Side-chain replacements in a nanobody modelled against RaiA

Target, ribosome-associated translation inhibitor RaiA from a Marinimicrobia bacterium: MNINFTARHFRAPDDLRDYAKDAVVRFEKHFDRIDQCEIVMLHENSVFMTEINLHIPQHDLYAKSSSPNGFKSIQGCIDKISSQIVKIVDQWKKHR

Starting binder, a nanobody (VHH): EVQLVESGGGLVQAGGSLRLSCVASGITFSTDVLAWYRQPPGNERDWVASILGKYTIYADSVKGRFTVSRDNAKNTLYLQMNSLEPEDTATYYCWDDSAKIWGQGTLVTVSS

Computed backbone of the complex, before any changes:
Amino acid sequence: MNINFTARHFRAPDDLRDYAKDAVVRFEKHFDRIDQCEIVMLHENSVFMTEINLHIPQHDLYAKSSSPNGFKSIQGCIDKISSQIVKIVDQWKKHR
Amino acid sequence: EVQLVESGGGLVQAGGSLRLSCVASGITFSTDVLAWYRQPPGNERDWVASILGKYTIYADSVKGRFTVSRDNAKNTLYLQMNSLEPEDTATYYCWDDSAKIWGQGTLVTVSS
């Protein structure tokens, strides 16, 4: 999986970048095919906003989450994308 | 009763060090995010540092001077503050994000 991390208008701490990348990599362990993941973070007015675009075969998944806590903004996106993946897998199973 | 109790604050000269502690009672600190905030006199409460497992992040104003850590056996969150500056003067609060609770605060005063 190709992972791109971009911090806009702030310098992301190493551990924040590392957590974001590790969270997405562990995501791959639970799903067979992830082609590319784009992570964008923004920090304004004491609020972190994270956007994640996940590119898998036949699907592009997107989530956005905001929090005063940088770790929580990432976790929010991971949770939302995980829910989307579950829905895709469930729909595939129903059509078999 | 569930509460967080901060301690270790006091008066210190600029360039000095303090270690703050936050002990949880009535709950075990979560494995989710724990944080330190501070409220300078007459100002809003500002984020200082957060810890999630092995990961730590710091506000730019304290990076390199402060270290957050936890001791799960003692149910305690720590903030080691080095190279203190008068601008670090504030009431310091710990925060458990999972439980959504604050401590009562401990005052740190840094004199020039």
């Amino acid at each position: 999986m190709n992972i791109n991390f971009t911090a806009r208008h702030f310098r992301a701490p190493d551990d924040l970048r590392d957590y974001a990348k590790d969270a997405v990599v562990r995501f791959e362990k639970h799903f067979d095919r992830i082609d590319q993941c784009e992570i964008v973070m923004l920090h304004e007015n004491s609020v972190f906003m994270t956007e994640i675009n996940l590119h898998i075969p036949q699907h592009d998944l997107y989530a956005k989450s905001s929090s005063p806590n940088g770790f929580k903004s990432i976790q929010g996106c991971i949770d939302k994308i995980s829910s989307q993946i579950v829905k895709i897998v469930d729909q595939w199973k129903k059509h078999r | 009763e569930v509460q967080l109790v901060e301690s270790g604050g006091g008066l210190v000269q600029a360039g000095g060090s303090l270690r703050l502690s936050c002990v949880a009672s009535g709950i075990t600190f979560s494995t989710d995010v724990l944080a330190w905030y501070r409220q300078p006199p007459g100002n809003e409460r500002d984020w200082v540092a957060s810890i999630l497992g092995k990961y730590t992040i710091y506000a730019d104003s304290v990076k390199g001077r402060f270290t957050v850590s936890r001791d799960n056996a003692k149910n305690t969150l720590y903030l080691q503050m080095n190279s203190l500056e008068p601008e670090d003067t504030a009431t310091y609060y710990c925060w458990d994000d999972s439980a959504k609770i604050w401590g009562q605060g401990t005052l740190v005063t840094v004199s020039s």

The site on the target spanned two helices, one bearing D15, L16 and Y19 and the other F71 and K72, together with nearby strands and loops that included P13, P68 and N69. Residues were numbered sequentially along each chain, not by an antibody convention. All complexes were computed models, so every structure and binding outcome here is a prediction and not a measurement. Each trial made replacements in the baseline, the best binder up to that point.

Trial 1 combined V33W in CDR1 with I57F in CDR2. V33 had packed against target F71 and K72, and I57 against target P13, D15, L16 and F71. With both introduced, predicted affinity fell sharply. No reliable pose emerged, perhaps because the aromatic rings needed more room than the site offered.

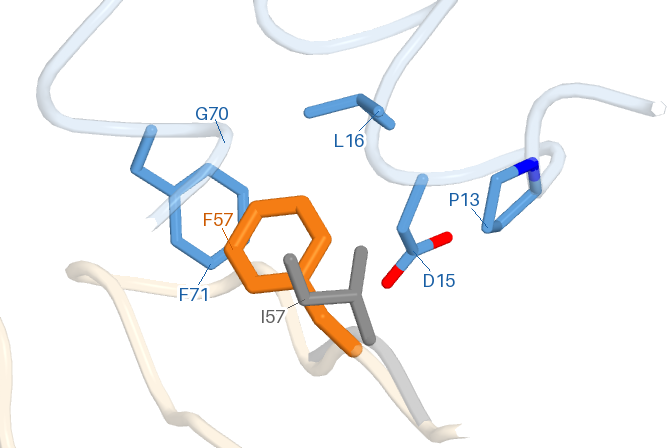
I57F on the baseline pose near target P13, L16 and F71, with the old side chain gray, the new one orange and target residues blue. The close-ups each come from a single predicted structure, whose polar contacts are dashed; the description keeps to bonds found in a majority of the models.

Trial 2 made V33L, S50A and I57Y. It revisited the same two packing positions and changed CDR2 residue S50, which had hydrogen-bonded to target N69 and touched F71. Modelled affinity dropped steeply, and the binder could not be placed with confidence. Added bulk or the missing serine hydroxyl might have been responsible.

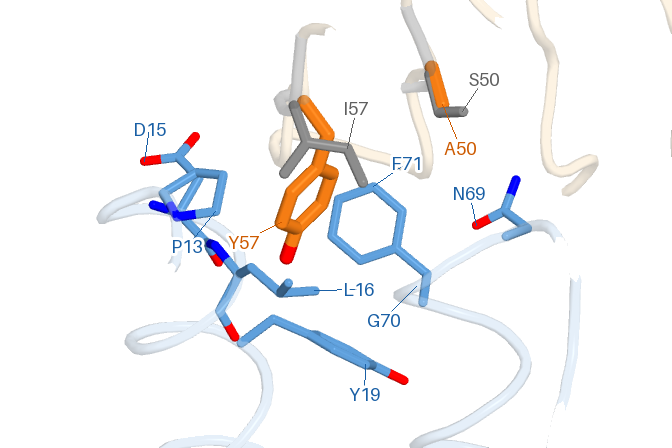
I57Y and S50A on the baseline pose near target L16, N69 and F71.

Trial 3 made I51V and Y55R in CDR2. I51 had grazed target F71, while Y55 had packed on target D15, D18, Y19 and F71 and hydrogen-bonded to D22. The predicted complex appeared more stable, and this variant became the baseline. In a shifted pose, R55 touched only Y19 and F71, and the backbones of binder V51 and L34 hydrogen-bonded to target N69. Binder Y37 gained a hydrogen bond to target H43 and packing on S46. The binder gave up its D32 salt bridge to K72, V33 contact with F71 and S50 bond to N69. Arginine can lie favorably against aromatic rings, but either replacement could have driven the shift.

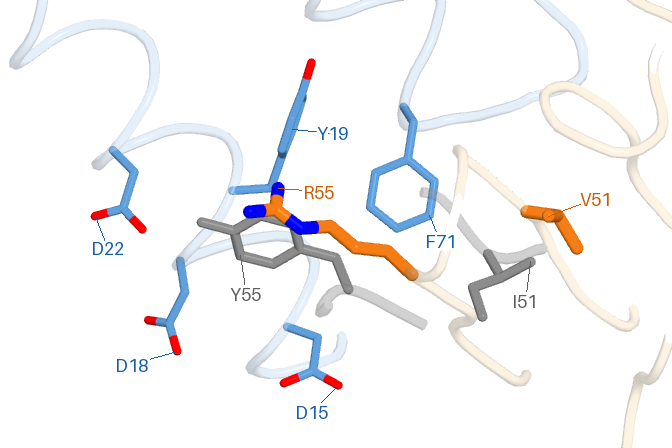
Y55R and I51V with target D15, D18, Y19, D22 and F71.

Trial 4 made V51I, T56N and I57R in CDR2. V51 had bonded to target N69 through its backbone, T56 had brushed target D15, and I57 still lay against target P13, D15, L16 and F71. Computed affinity came out far behind the baseline, without a dependable pose. A charged arginine plausibly suited that largely nonpolar patch poorly, despite the nearby aspartate.

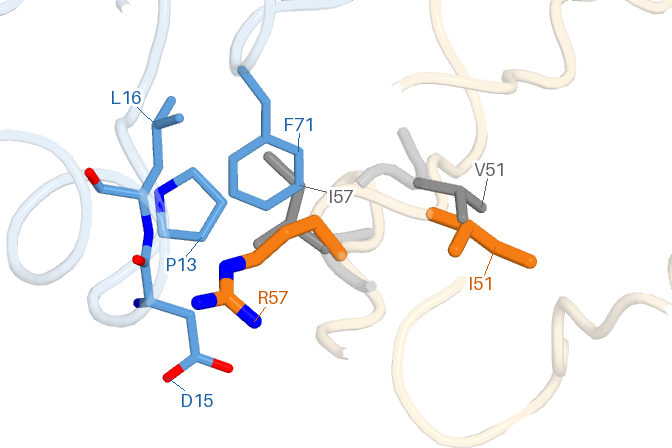
I57R and V51I on the baseline pose near target P13, D15, L16 and F71.

Trial 5 made V51H, Y58F and W95S. V51 had supplied a backbone bond to target N69, Y58 had lightly touched target P13, and W95 in CDR3 had packed on target P68. The predicted outcome was a large loss, with the pose unresolved. Proline packs well against aromatic rings, so removing the tryptophan may have contributed.

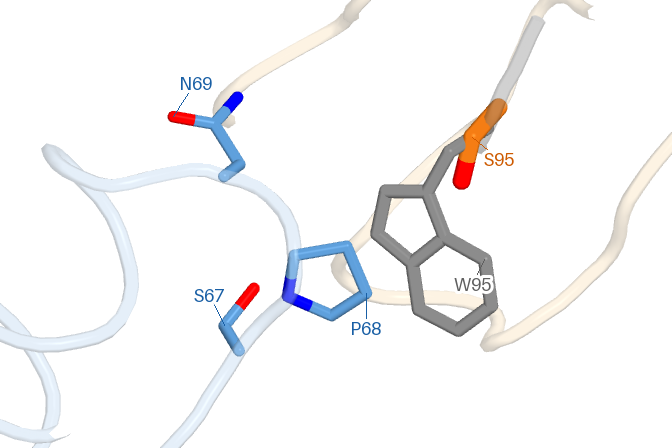
W95S on the baseline pose near target S67, P68 and N69.

Trial 6 paired V51I, at the residue bonded to target N69, with L52K, where leucine had packed on target Y19 and F71. For predicted binding, the pair was strongly detrimental, and no trustworthy pose was found. Lysine may have put a charge where nonpolar packing was preferred, although V51I also undid part of trial 3.

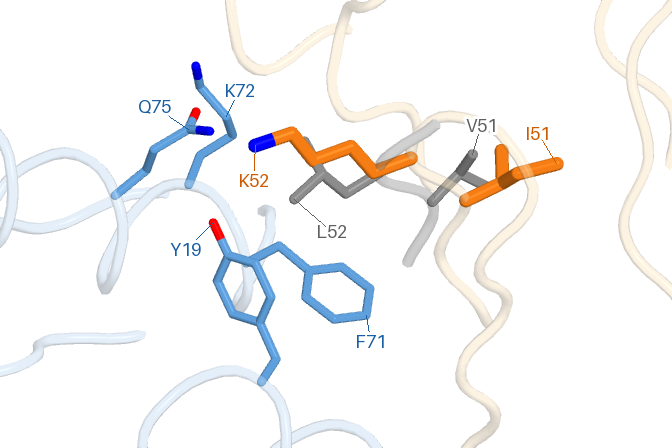
L52K and V51I on the baseline pose near target Y19, F71 and K72.

Trial 7 made L34F, L52F and D97V. The L34 backbone had bonded to target N69, L52 had lain against target Y19 and F71, and D97 in CDR3 had hydrogen-bonded to target S67 and touched K72. With these introduced, expected affinity fell greatly, and the placement was uncertain. Valine could not keep the hydrogen bond, and the new rings may have crowded their neighbors.

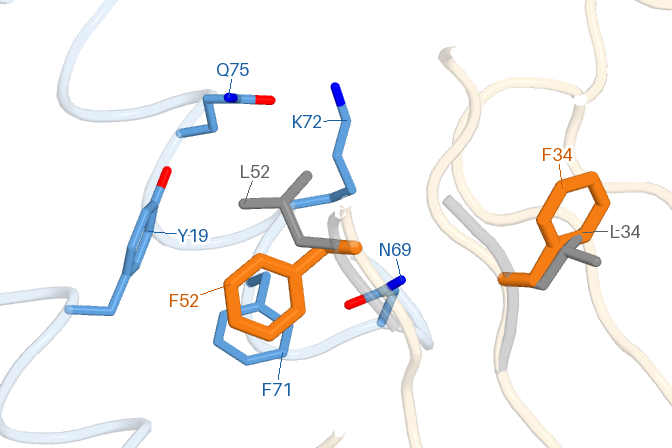
L52F and L34F on the baseline pose near target Y19, N69 and F71.

Trial 8 made S50I and L52V. Both original residues had packed on target F71, and L52 also on Y19. Predicted affinity slipped a long way, with no convincing pose. Isoleucine may have been too large at position 50, or valine too short to stand in for leucine.

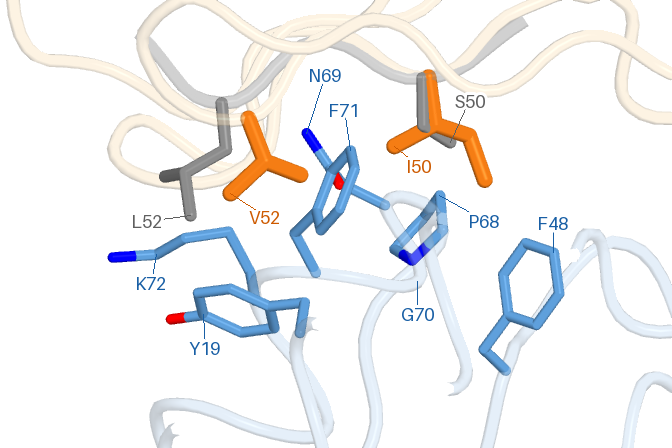
L52V and S50I on the baseline pose near target Y19, N69 and F71.

Trial 9 made L34I, V51M and Y58W. The backbones of L34 and V51 had bonded to target N69, and Y58 had grazed target P13. The modelled complex appeared more stable, and all three were carried into the new baseline. M51 kept its backbone bond, whereas I34 only skimmed N69 and W58 only skimmed P13. Binder V33 gained a backbone bond to N69, and binder S50 now packed on N69 and hydrogen-bonded to the backbone of target G70. The benefit may therefore have been indirect, through better seating of neighboring residues.

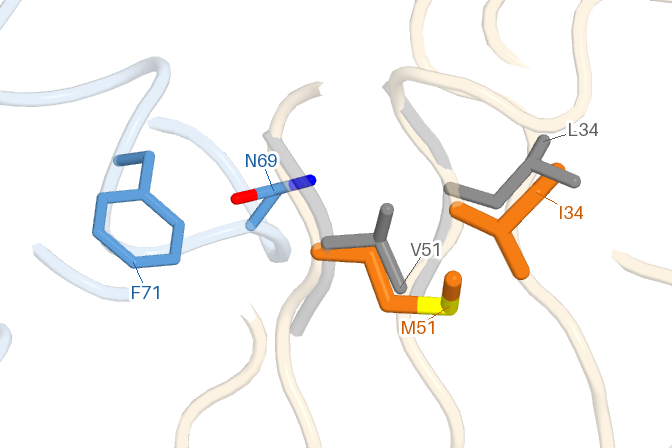
V51M and L34I with target N69 and F71.

Trial 10 made S50T and R55Y. S50 had packed on target N69 and F71 and bonded to the G70 backbone, while R55 had rested on target Y19 and F71. In predicted affinity the variant came out well behind, lacking a reliable pose. Threonine retains a hydroxyl, but its extra methyl may not have fitted, and tyrosine may no longer have suited the shifted binder.

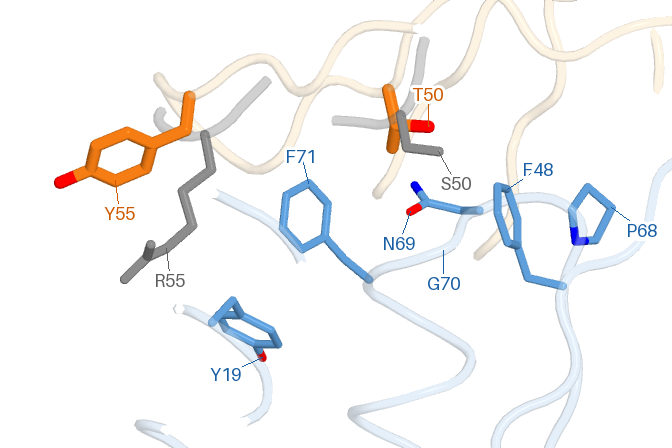
R55Y and S50T on the baseline pose near target Y19, G70 and F71.

Trial 11 made I34N and S50Y. I34 had been at the edge of target N69, and S50 had nestled against target N69, G70 and F71. The computed outcome was a heavy loss, and no pose was well supported. Tyrosine probably exceeded the space at position 50, while asparagine may have disturbed the binder's own nonpolar packing.

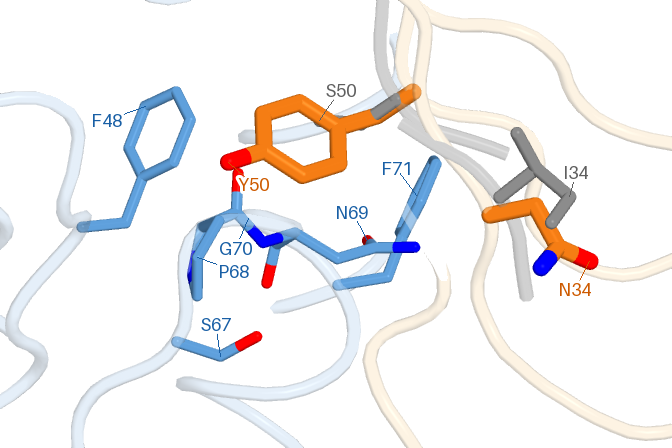
S50Y and I34N on the baseline pose near target N69, G70 and F71.

Trial 12 made I34Y, L52G and R55V. I34 had brushed target N69, and L52 and R55 had both covered target Y19 and F71, with L52 also reaching Q75. The set was highly detrimental to predicted binding and left the pose in doubt. Shortening both CDR2 side chains likely uncovered the two target rings.

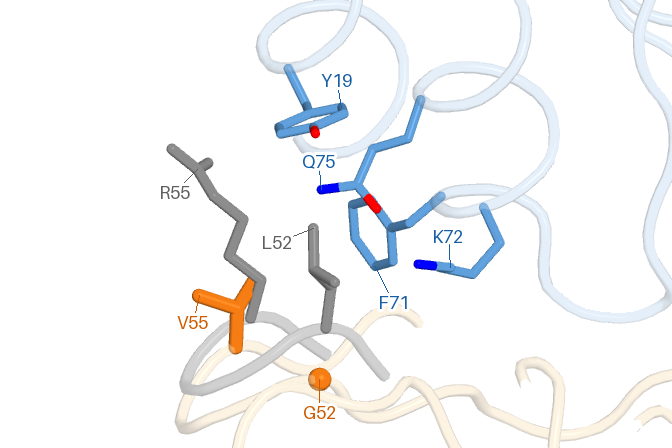
R55V and L52G on the baseline pose near target Y19, F71 and Q75.

Trial 13 made V33I, I34L and D97K. V33 had bonded to target N69 through its backbone, I34 had grazed N69, and D97 had bonded to target S67. V33 and D97 had also packed on target K72. With these in place, modelled affinity fell steeply, and no credible pose remained. A lysine beside K72 could have introduced charge repulsion.

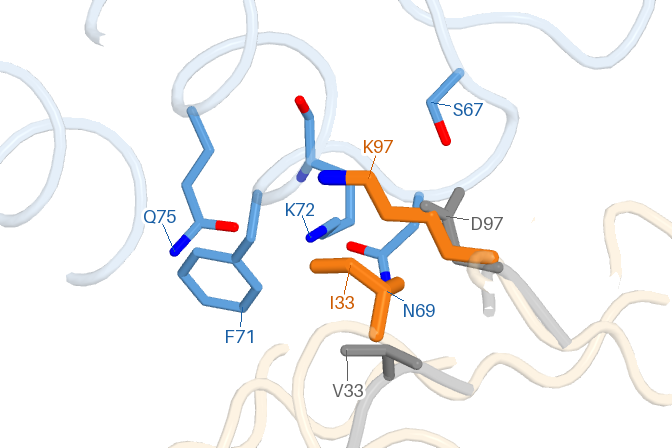
D97K and V33I on the baseline pose near target S67, N69 and K72.

Trial 14 made S50W, W95F and D97L. S50 had contacted target N69, G70 and F71, W95 had met target P68, and D97 had met target S67 and K72. Expected affinity dropped sharply, with no secure placement. The loss of two hydrogen-bonding side chains, or the bulk of tryptophan at position 50, could have accounted for it.

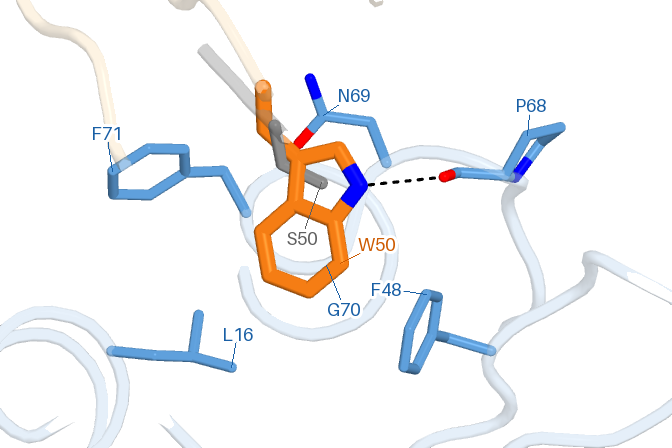
S50W with target F48, N69, G70 and F71.

Trial 15 made I34L and R55K. I34 had lightly touched target N69, and R55 had packed on target Y19 and F71. The predicted complex appeared less stable than the baseline. K55 still met both rings, and the backbone bond to N69 passed from binder V33 back to L34. These similar contacts did not clearly explain the decline, though lysine lacks the flat guanidinium group with which arginine can stack.

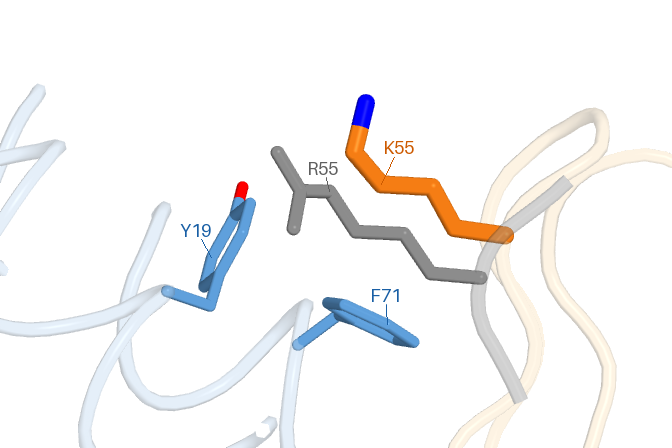
R55K with target Y19 and F71.

Trial 16 made S50T and I57L. S50 had bonded to the backbone of target G70, and I57 had fitted against target P13, D15, L16 and F71. Computed affinity came out far behind, without a dependable pose. Both replacements were chemically mild, suggesting that exact shape mattered at one or both positions.

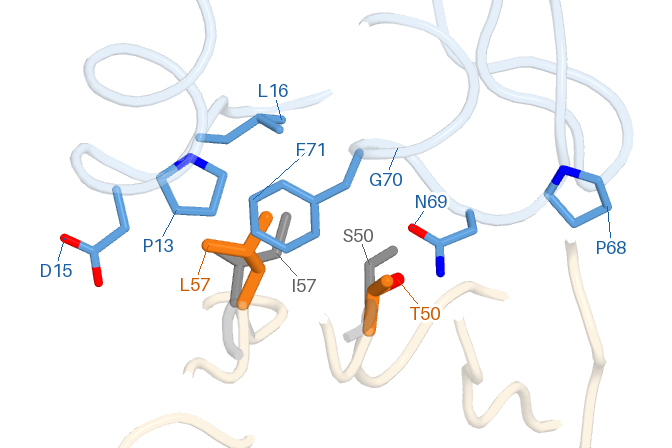
I57L and S50T on the baseline pose near target L16, G70 and F71.

Trial 17 made R55Y, I57G and D97K. R55 had lain on target Y19 and F71, I57 on the target patch around L16, and D97 against target S67 and K72. The predicted outcome was a large loss, with the pose unsettled. Glycine removed the side chain that had filled the patch, and lysine again brought like charges together, either of which might have sufficed.

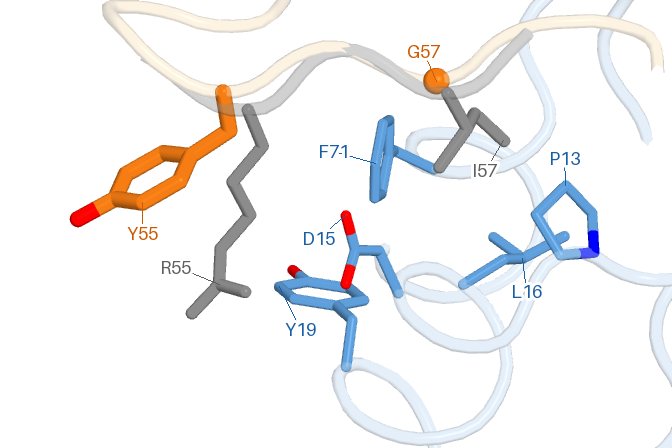
R55Y and I57G on the baseline pose near target L16, Y19 and F71.

Trial 18 made S50T and W58P. S50 had sat against target N69, G70 and F71, and W58 had just reached target P13. For modelled binding, the pair was severely detrimental, and no reliable pose formed. Proline may have distorted the binder's strand. S50T accompanied a large predicted loss each time it appeared, but was never tested alone.

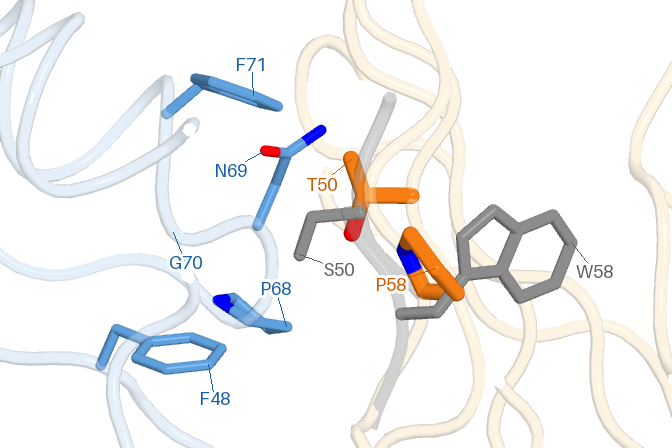
S50T and W58P on the baseline pose near target N69, G70 and F71.

The best design overall came from trial 9 and differed from the start by L34I, I51M, Y55R and Y58W. It was predicted to bind far better than the starting nanobody, with moderate confidence in its interface.

Final binder: EVQLVESGGGLVQAGGSLRLSCVASGITFSTDVIAWYRQPPGNERDWVASMLGKRTIWADSVKGRFTVSRDNAKNTLYLQMNSLEPEDTATYYCWDDSAKIWGQGTLVTVSS

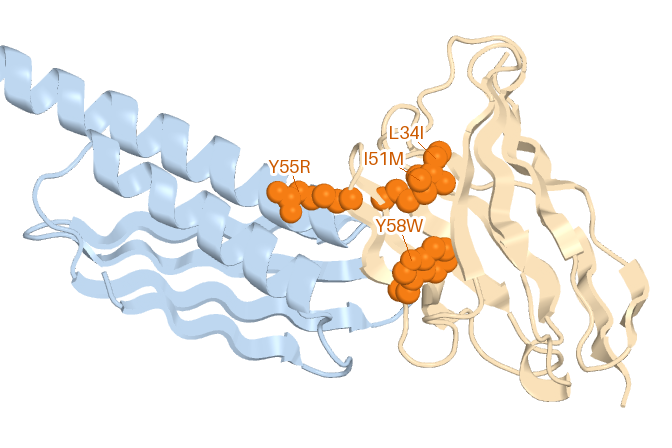
The final complex, with the target pale blue, the binder pale orange and side chains that differ from the start as orange spheres.

Because replacements always came in groups, the preferences at individual positions remained inferences. The predictions favored covering target F71, Y19 and L16 with CDR2, using aliphatic L52 and I57 and the long, flat-tipped R55. At target N69 and G70 they favored backbone hydrogen bonds from binder V33 and M51, and a small hydroxyl side chain at position 50. Acidic D97 met target S67 and K72, while aromatic Y37, W95 and W102 surrounded target P68, with Y37 also bonding to H43. The binder's framework further placed W47 on target P13 and F48, and D60 in a salt bridge with target R11.

The models favored leaving the close-packed binder positions 33, 50, 52 and 57 as they were, since every variant that altered one fared much worse. They argued against added bulk at these positions, charge or truncation at 52 and 57, and loss of the acid at 97. The predicted gains came with changes at 34, 51, 55 and 58, most of which met the target lightly or through the backbone.